Student: The target is archaeal translation initiation factor 1A 1: MTLADLKKPTSRATPSTEETFTRVRTPRRENNEILATVESLLGANRLRLRCMDGVVRMGRIPGSMKKKTWIREGDVVIVVPWEFQNEKADVIWKYTRPQVDWLERKGYLKG

The starting nanobody, numbered sequentially, is: QVQLAETGGGLVQPGGARTLSCAASESLSSDTDLGWYRQAPGKPRELVAEIFDEDDIEYGDSLKGRFTISRDNAANTVNLQMNNLAPEDTALYYCNAFEITDDGARYYWGQGTQVTVSS

A model of the two together, with the target as the first chain:
């Protein structure tokens, strides 16, 4: 046993800080908001979205979103399907990785 | 609440040109996307053009090169220049504003203005 052994955390449980978030935005059903995962980038600001309602949609990244963030494959987002073309949707929110972990723990991303 | 009013519709001959204008009832936030959509009888409403700023413009797939969207911040308007019109461009044209707030997306629609291209 050396002094170095006493200072090494055995590295097991790293506590998550996700529980300290003030509030993780959740989709508002009254606004037709749906959670989705970005399955692939299609170019020209278009995305293939696997939506939590079971529908695969073509997503659009609005200019207002592009000014705020980059959307990448695997991101979890909130989308709003187009009223007149339900197979298309606008991306209105992107989650950070800790927020996605929170959503998973709370059952929002079942699957 | 923002209200949108379209003008500039009417009857036009094939090959003709027309400019549609949409006026907003109040200044729109910097987070607003503006656009034009159209709906022909018996068809779904489709994107014609959308503009966030001069460097962020999208056109519908079948409309490249004939239509130009612009926004006039001094007049609080968005305009659609349509050239080389054909009968398939006959539709009700809607102005749209879209903004993302902390509480979600807000969509605003005008009542539409009819463009009819005679055969």

Tutor: Every structure and binding effect we discuss is computed, not measured.

Student: In the binder's CDR3, Phe98 rests against the target's Pro62 and Ile92, while Tyr107 touches Val80 and hydrogen-bonds to Asp90. Where does a variant with Phe98 to Trp and Tyr107 to Trp stand against the start, our reference?

Tutor: Far behind in predicted binding, with no reliable placement on the target. The larger rings may not fit, but neither swap can be blamed individually.

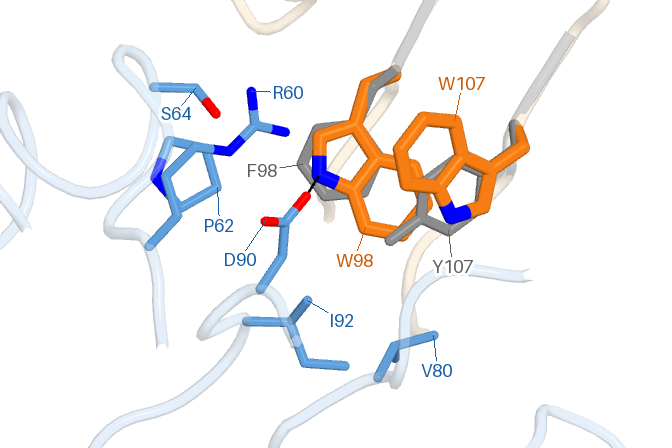
Phe98 to Trp and Tyr107 to Trp near the target's Pro62, Val80, Asp90 and Ile92, with old side chains gray, new ones orange and target residues blue. Only one of the repeated predictions is pictured each time, with dashes for its possible hydrogen bonds; the text goes by what most predictions agree on, which may be fewer bonds.

Student: What is the effect on binding of Tyr107 to Phe alone?

Tutor: Strongly negative, as modelled, and again the binding geometry is uncertain. Only the hydroxyl is removed, so its hydrogen bond to the target's Asp90 probably matters.

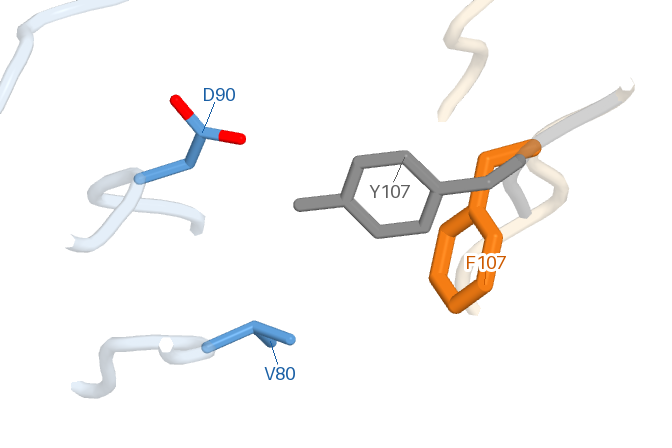
Tyr107 to Phe, overlaid on the reference pose, beside the target's Val80 and Asp90.

Student: Phe52 in CDR2 lies against the target's Gly63, Ser64 and Lys67; Gly104 in CDR3 grazes Arg25, Glu33 and Ile92. Do Phe52 to Ala and Gly104 to Asp together keep, gain or lose binding?

Tutor: They are expected to lose a great deal, and no convincing complex emerges. Removing the ring or adding the charge could each be responsible.

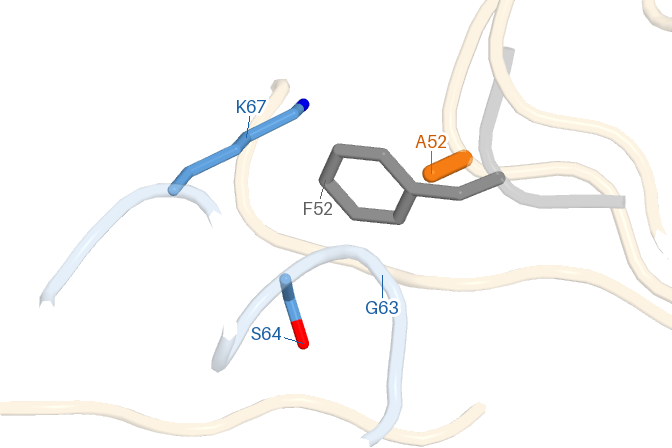
Phe52 to Ala beside the target's Gly63, Ser64 and Lys67.

Student: In CDR2, Glu50 forms a salt bridge with the target's Arg60, and Asp56 with Lys66. Where do Glu50 to Asp and Asp56 to Tyr put us?

Tutor: Ahead in predicted binding, so this pair becomes the reference. Asp50 hardly reaches Arg60, but Tyr56 settles against the target's Asn45, Pro62, Gly63 and Lys66, hydrogen-bonding to Asn45 and the Ile61 backbone. That broad contact may outweigh the lost salt bridges, though the swaps are not separated here.

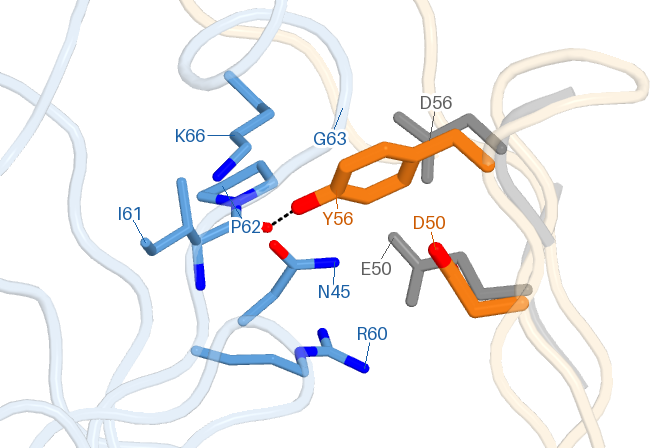
Glu50 to Asp and Asp56 to Tyr among the target's Asn45, Arg60, Ile61, Pro62, Gly63 and Lys66.

Student: With Asp50 only brushing the target's Arg60, what does Asp50 to Gly do?

Tutor: The computed effect is strongly negative. Gly50 makes no lasting contact, and the binder's Asp61 loses its salt bridge to the target's Arg46. The contacts hardly explain so large a drop; glycine may leave a cavity or loosen the strand.

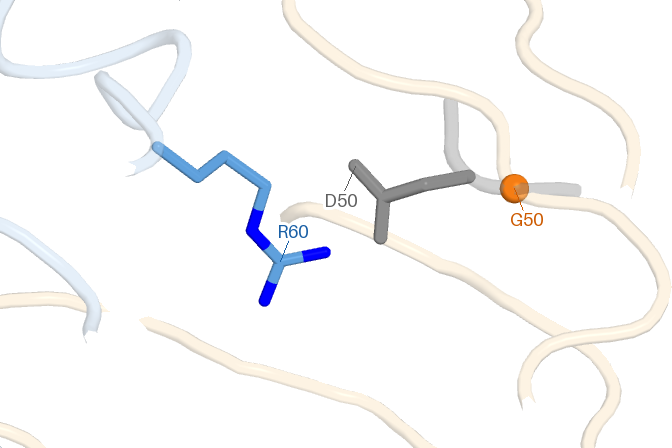
Asp50 to Gly near the target's Arg60.

Student: Gly104 now skims the target's Arg25, Arg28 and Glu33. Is Gly104 to Asp, by itself, likely to keep, gain or lose binding?

Tutor: It is predicted to lose heavily. Asp104 gains a salt bridge to the target's Arg28 and a hydrogen bond to Asn31, but sits near the negative Glu33, and the binder's Asp103 loses its backbone bond to Asn31. Charge repulsion, or a loop shape that needs glycine, could explain the loss.

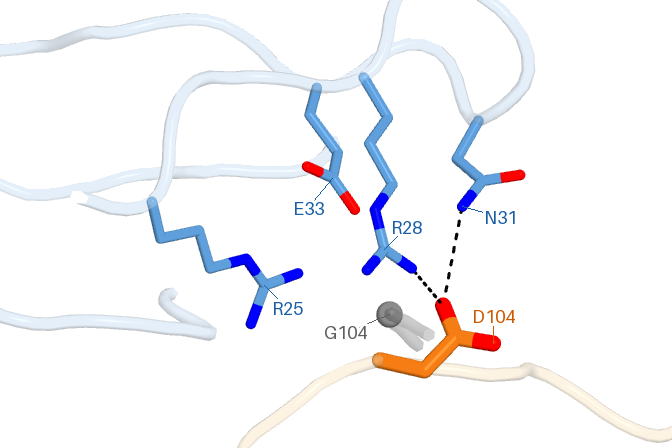
Gly104 to Asp among the target's Arg25, Arg28, Asn31 and Glu33.

Student: Ile100 in CDR3 nestles against the target's Met65 and Ile92. Where does Ile100 to Ala stand?

Tutor: Behind the reference, by prediction. Alanine only grazes the target's Ser64, Lys68 and Ile92, and is probably too short to cover this hydrophobic patch.

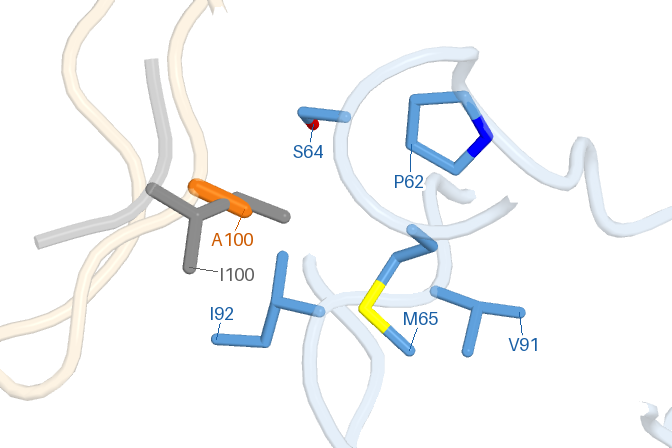
Ile100 to Ala near the target's Ser64, Met65 and Ile92.

Student: Phe98 currently leans on the target's Pro62. What is the effect of Phe98 to Asp?

Tutor: Strongly negative for modelled binding. Asp98 pairs with the target's Arg60 but also approaches Asp90, and the binder's Tyr56 lets go of Asn45. One salt bridge apparently cannot repay lost nonpolar contact and a nearby like charge.

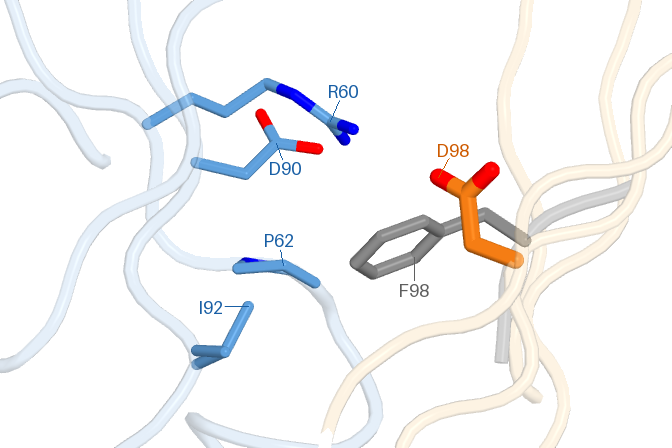
Phe98 to Asp near the target's Arg60, Pro62, Asp90 and Ile92.

Student: Tyr56 both packs against the target and hydrogen-bonds to its Asn45 and Ile61 backbone. Does Tyr56 to Phe keep, gain or lose binding?

Tutor: It is expected to lose some. Phe56 touches the target's Gly63, Lys66 and Lys67, without those hydrogen bonds. The hydroxyl seems to hold the ring in place against Asn45 and Pro62.

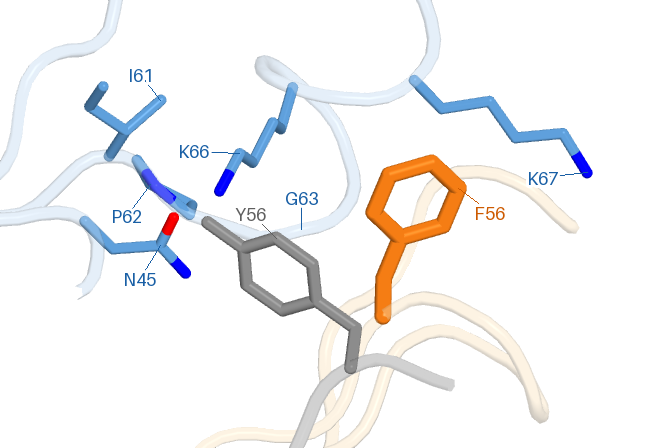
Tyr56 to Phe among the target's Asn45, Ile61, Pro62, Gly63, Lys66 and Lys67.

Student: Back at Asp50, with its faint contact to the target's Arg60, where does Asp50 to Phe stand?

Tutor: Ahead in predicted binding, and it becomes the reference. The ring packs against the target's Arg60 and Pro62, while the Tyr56 bond to Asn45 and the Asp61 bridge to Arg46 drop out. Aromatic rings sit well against arginine and proline. Given the glycine result, filling this space seems to matter more than matching charge.

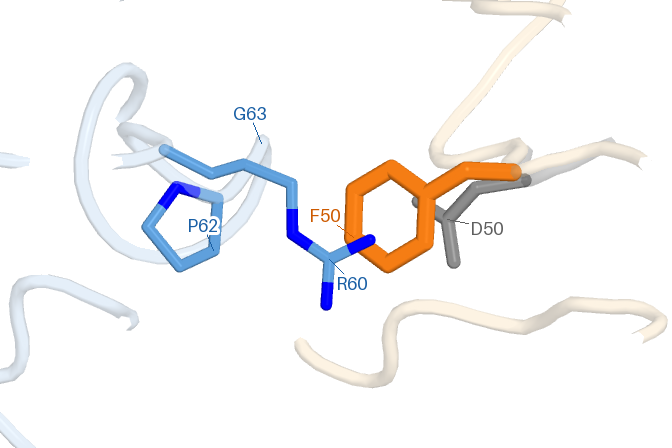
Asp50 to Phe beside the target's Arg60, Pro62 and Gly63.

Student: Phe52 still covers the target's Gly63, Ser64 and Lys67. What does Phe52 to Ile do to binding?

Tutor: The predicted effect is strongly negative. Ile52 makes only glancing contact with the target's Asn45, Ile61 and Gly63. The binder's Asp33 also loses its hydrogen bonds to Ser64, and Phe50 leaves Pro62. A flat ring probably fits the start of this helix better than a branched chain.

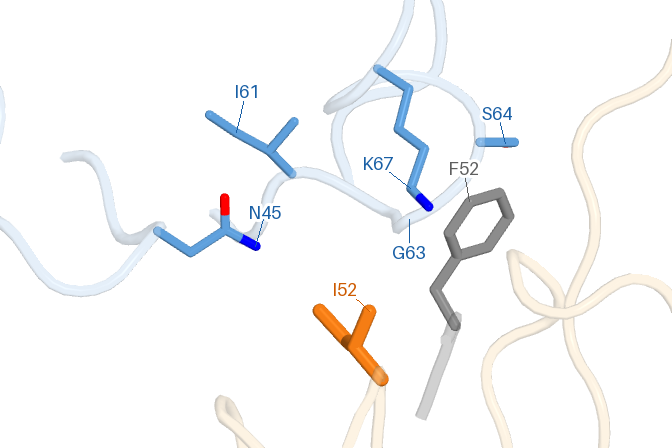
Phe52 to Ile near the target's Asn45, Ile61, Gly63, Ser64 and Lys67.

Student: Asp33 in CDR1 touches the target's Pro62 and Gly63, hydrogen-bonding to the Gly63 and Ser64 backbone and the Ser64 side chain. Does Asp33 to Glu keep, gain or lose binding?

Tutor: It is expected to keep it, so Asp33 stays. Glu33 reaches the target's Arg60 for a salt bridge but gives up Ser64, and the binder's Tyr37 loses its bond to Arg60. The gains and losses seem to cancel.

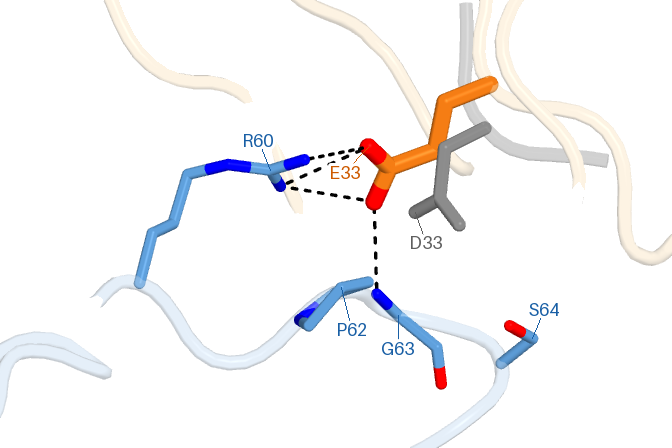
Asp33 to Glu beside the target's Arg60, Pro62, Gly63 and Ser64.

Student: Asp103 in CDR3 hydrogen-bonds through its backbone to the target's Arg28 and Asn31. Where does Asp103 to Glu stand?

Tutor: Level with the reference in predicted binding, and it is not carried forward. Those backbone bonds persist, which probably explains why side-chain length matters little.

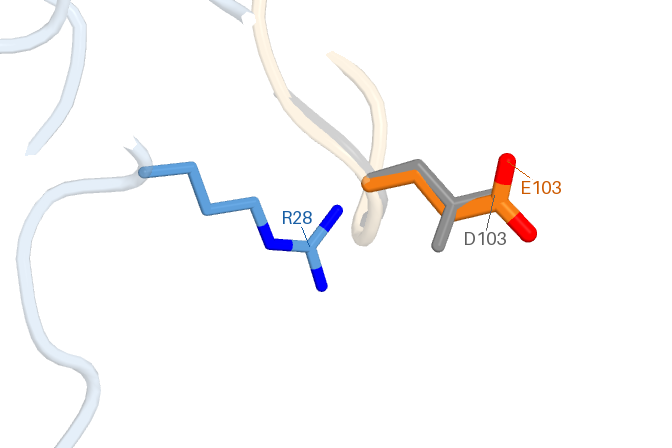
Asp103 to Glu near the target's Arg28.

Student: Phe98 now contacts the target's Pro62 and Asp90. What is the effect of Phe98 to Leu?

Tutor: Positive for computed binding, making this the reference. Leu98 retains Pro62 without pressing on Asp90. The binder's Ile100 also reaches Pro62, Asp61 regains Arg46, and the Asp102 backbone bonds to Arg25, though Asp103 releases Asn31. Unlike aspartate, leucine keeps the site nonpolar, and its smaller size may let neighbours settle closer.

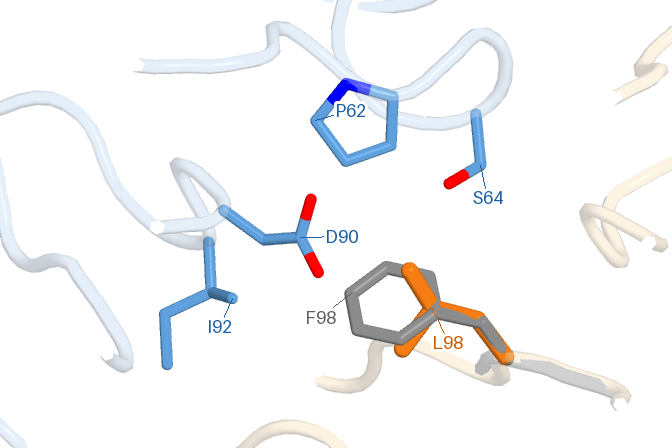
Phe98 to Leu near the target's Pro62, Ser64, Asp90 and Ile92.

Student: Asp31 in CDR1 forms a salt bridge with the target's Lys67. Does Asp31 to Gly keep, gain or lose binding?

Tutor: It is predicted to keep it, and the reference is unchanged. Gly31 merely brushes the target's Ser64, so the lost bridge probably contributes little, as is common for charge pairs exposed to water.

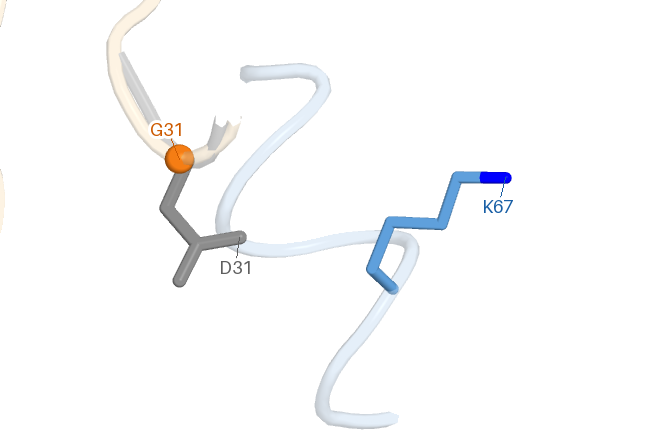
Asp31 to Gly near the target's Lys67.

Student: Glu58 in CDR2 pairs with the target's Arg46. Where does Glu58 to Trp stand?

Tutor: Behind the reference in modelled binding. Trp58 lies against the target's Arg46, Met58 and Arg60, but the salt bridge goes, as do contacts from the binder's Asp33 to Gly63, Tyr37 to Phe84 and Asp103 to Arg25. The bulky ring may nudge the whole binder out of position.

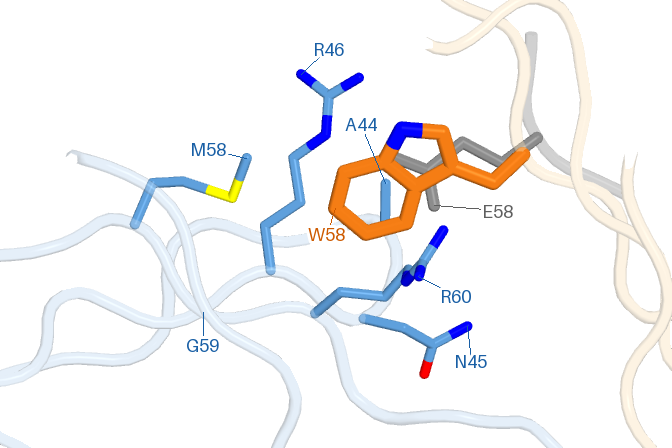
Glu58 to Trp among the target's Arg46, Met58 and Arg60.

Student: Asp102 in CDR3 touches the target's Trp93 and bonds through its backbone to Arg25. What does Asp102 to Glu do?

Tutor: The predicted effect is neutral, so Asp102 stays. Glu102 loses Trp93 and a few other contacts shift, but its backbone bond survives, suggesting that this side chain is secondary.

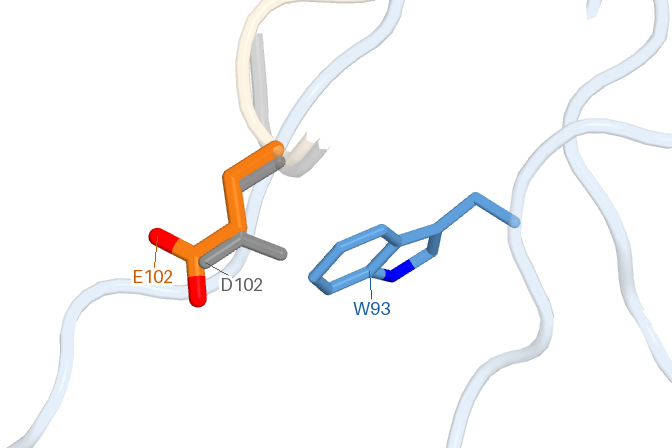
Asp102 to Glu near the target's Trp93.

Student: Which design is best overall?

Tutor: The one carrying Glu50 to Phe, Asp56 to Tyr and Phe98 to Leu. Its interface is confidently modelled, and its predicted binding is far better than the start's: QVQLAETGGGLVQPGGARTLSCAASESLSSDTDLGWYRQAPGKPRELVAFIFDEDYIEYGDSLKGRFTISRDNAANTVNLQMNNLAPEDTALYYCNALEITDDGARYYWGQGTQVTVSS

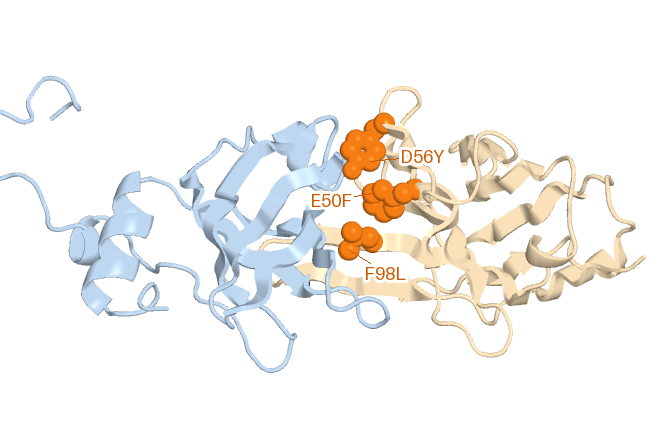
The final complex, with the target pale blue, the binder pale orange and side chains that differ from the start as orange spheres.

Student: What does this target want from a binder?

Tutor: The predictions favor close packing around the target's Arg60 to Lys67 stretch. On the binder, that means aromatic rings at 50 and 52, tyrosine at 56 with its hydroxyl reaching the Ile61 backbone, and medium-sized hydrophobic side chains at 98 and 100, covering Pro62, Met65 and Ile92.

They also favor keeping Tyr107 for the target's Asp90, Glu58 for Arg46, and glycine at 104. Either acid serves at 33, 102 and 103, and the charge at 31 appears dispensable. The binder's framework residues Tyr37, Arg45, Leu47 and Trp109 cover the target's Trp82 and Phe84, but their importance is untested.

The changes to avoid, by these predictions, are stripping the side chain at 50 or 100, replacing the ring at 52 with a branched chain, removing either anchoring tyrosine's hydroxyl, adding tryptophan at 58, and placing an acid near the target's Asp90 or Glu33, even where it gains a salt bridge.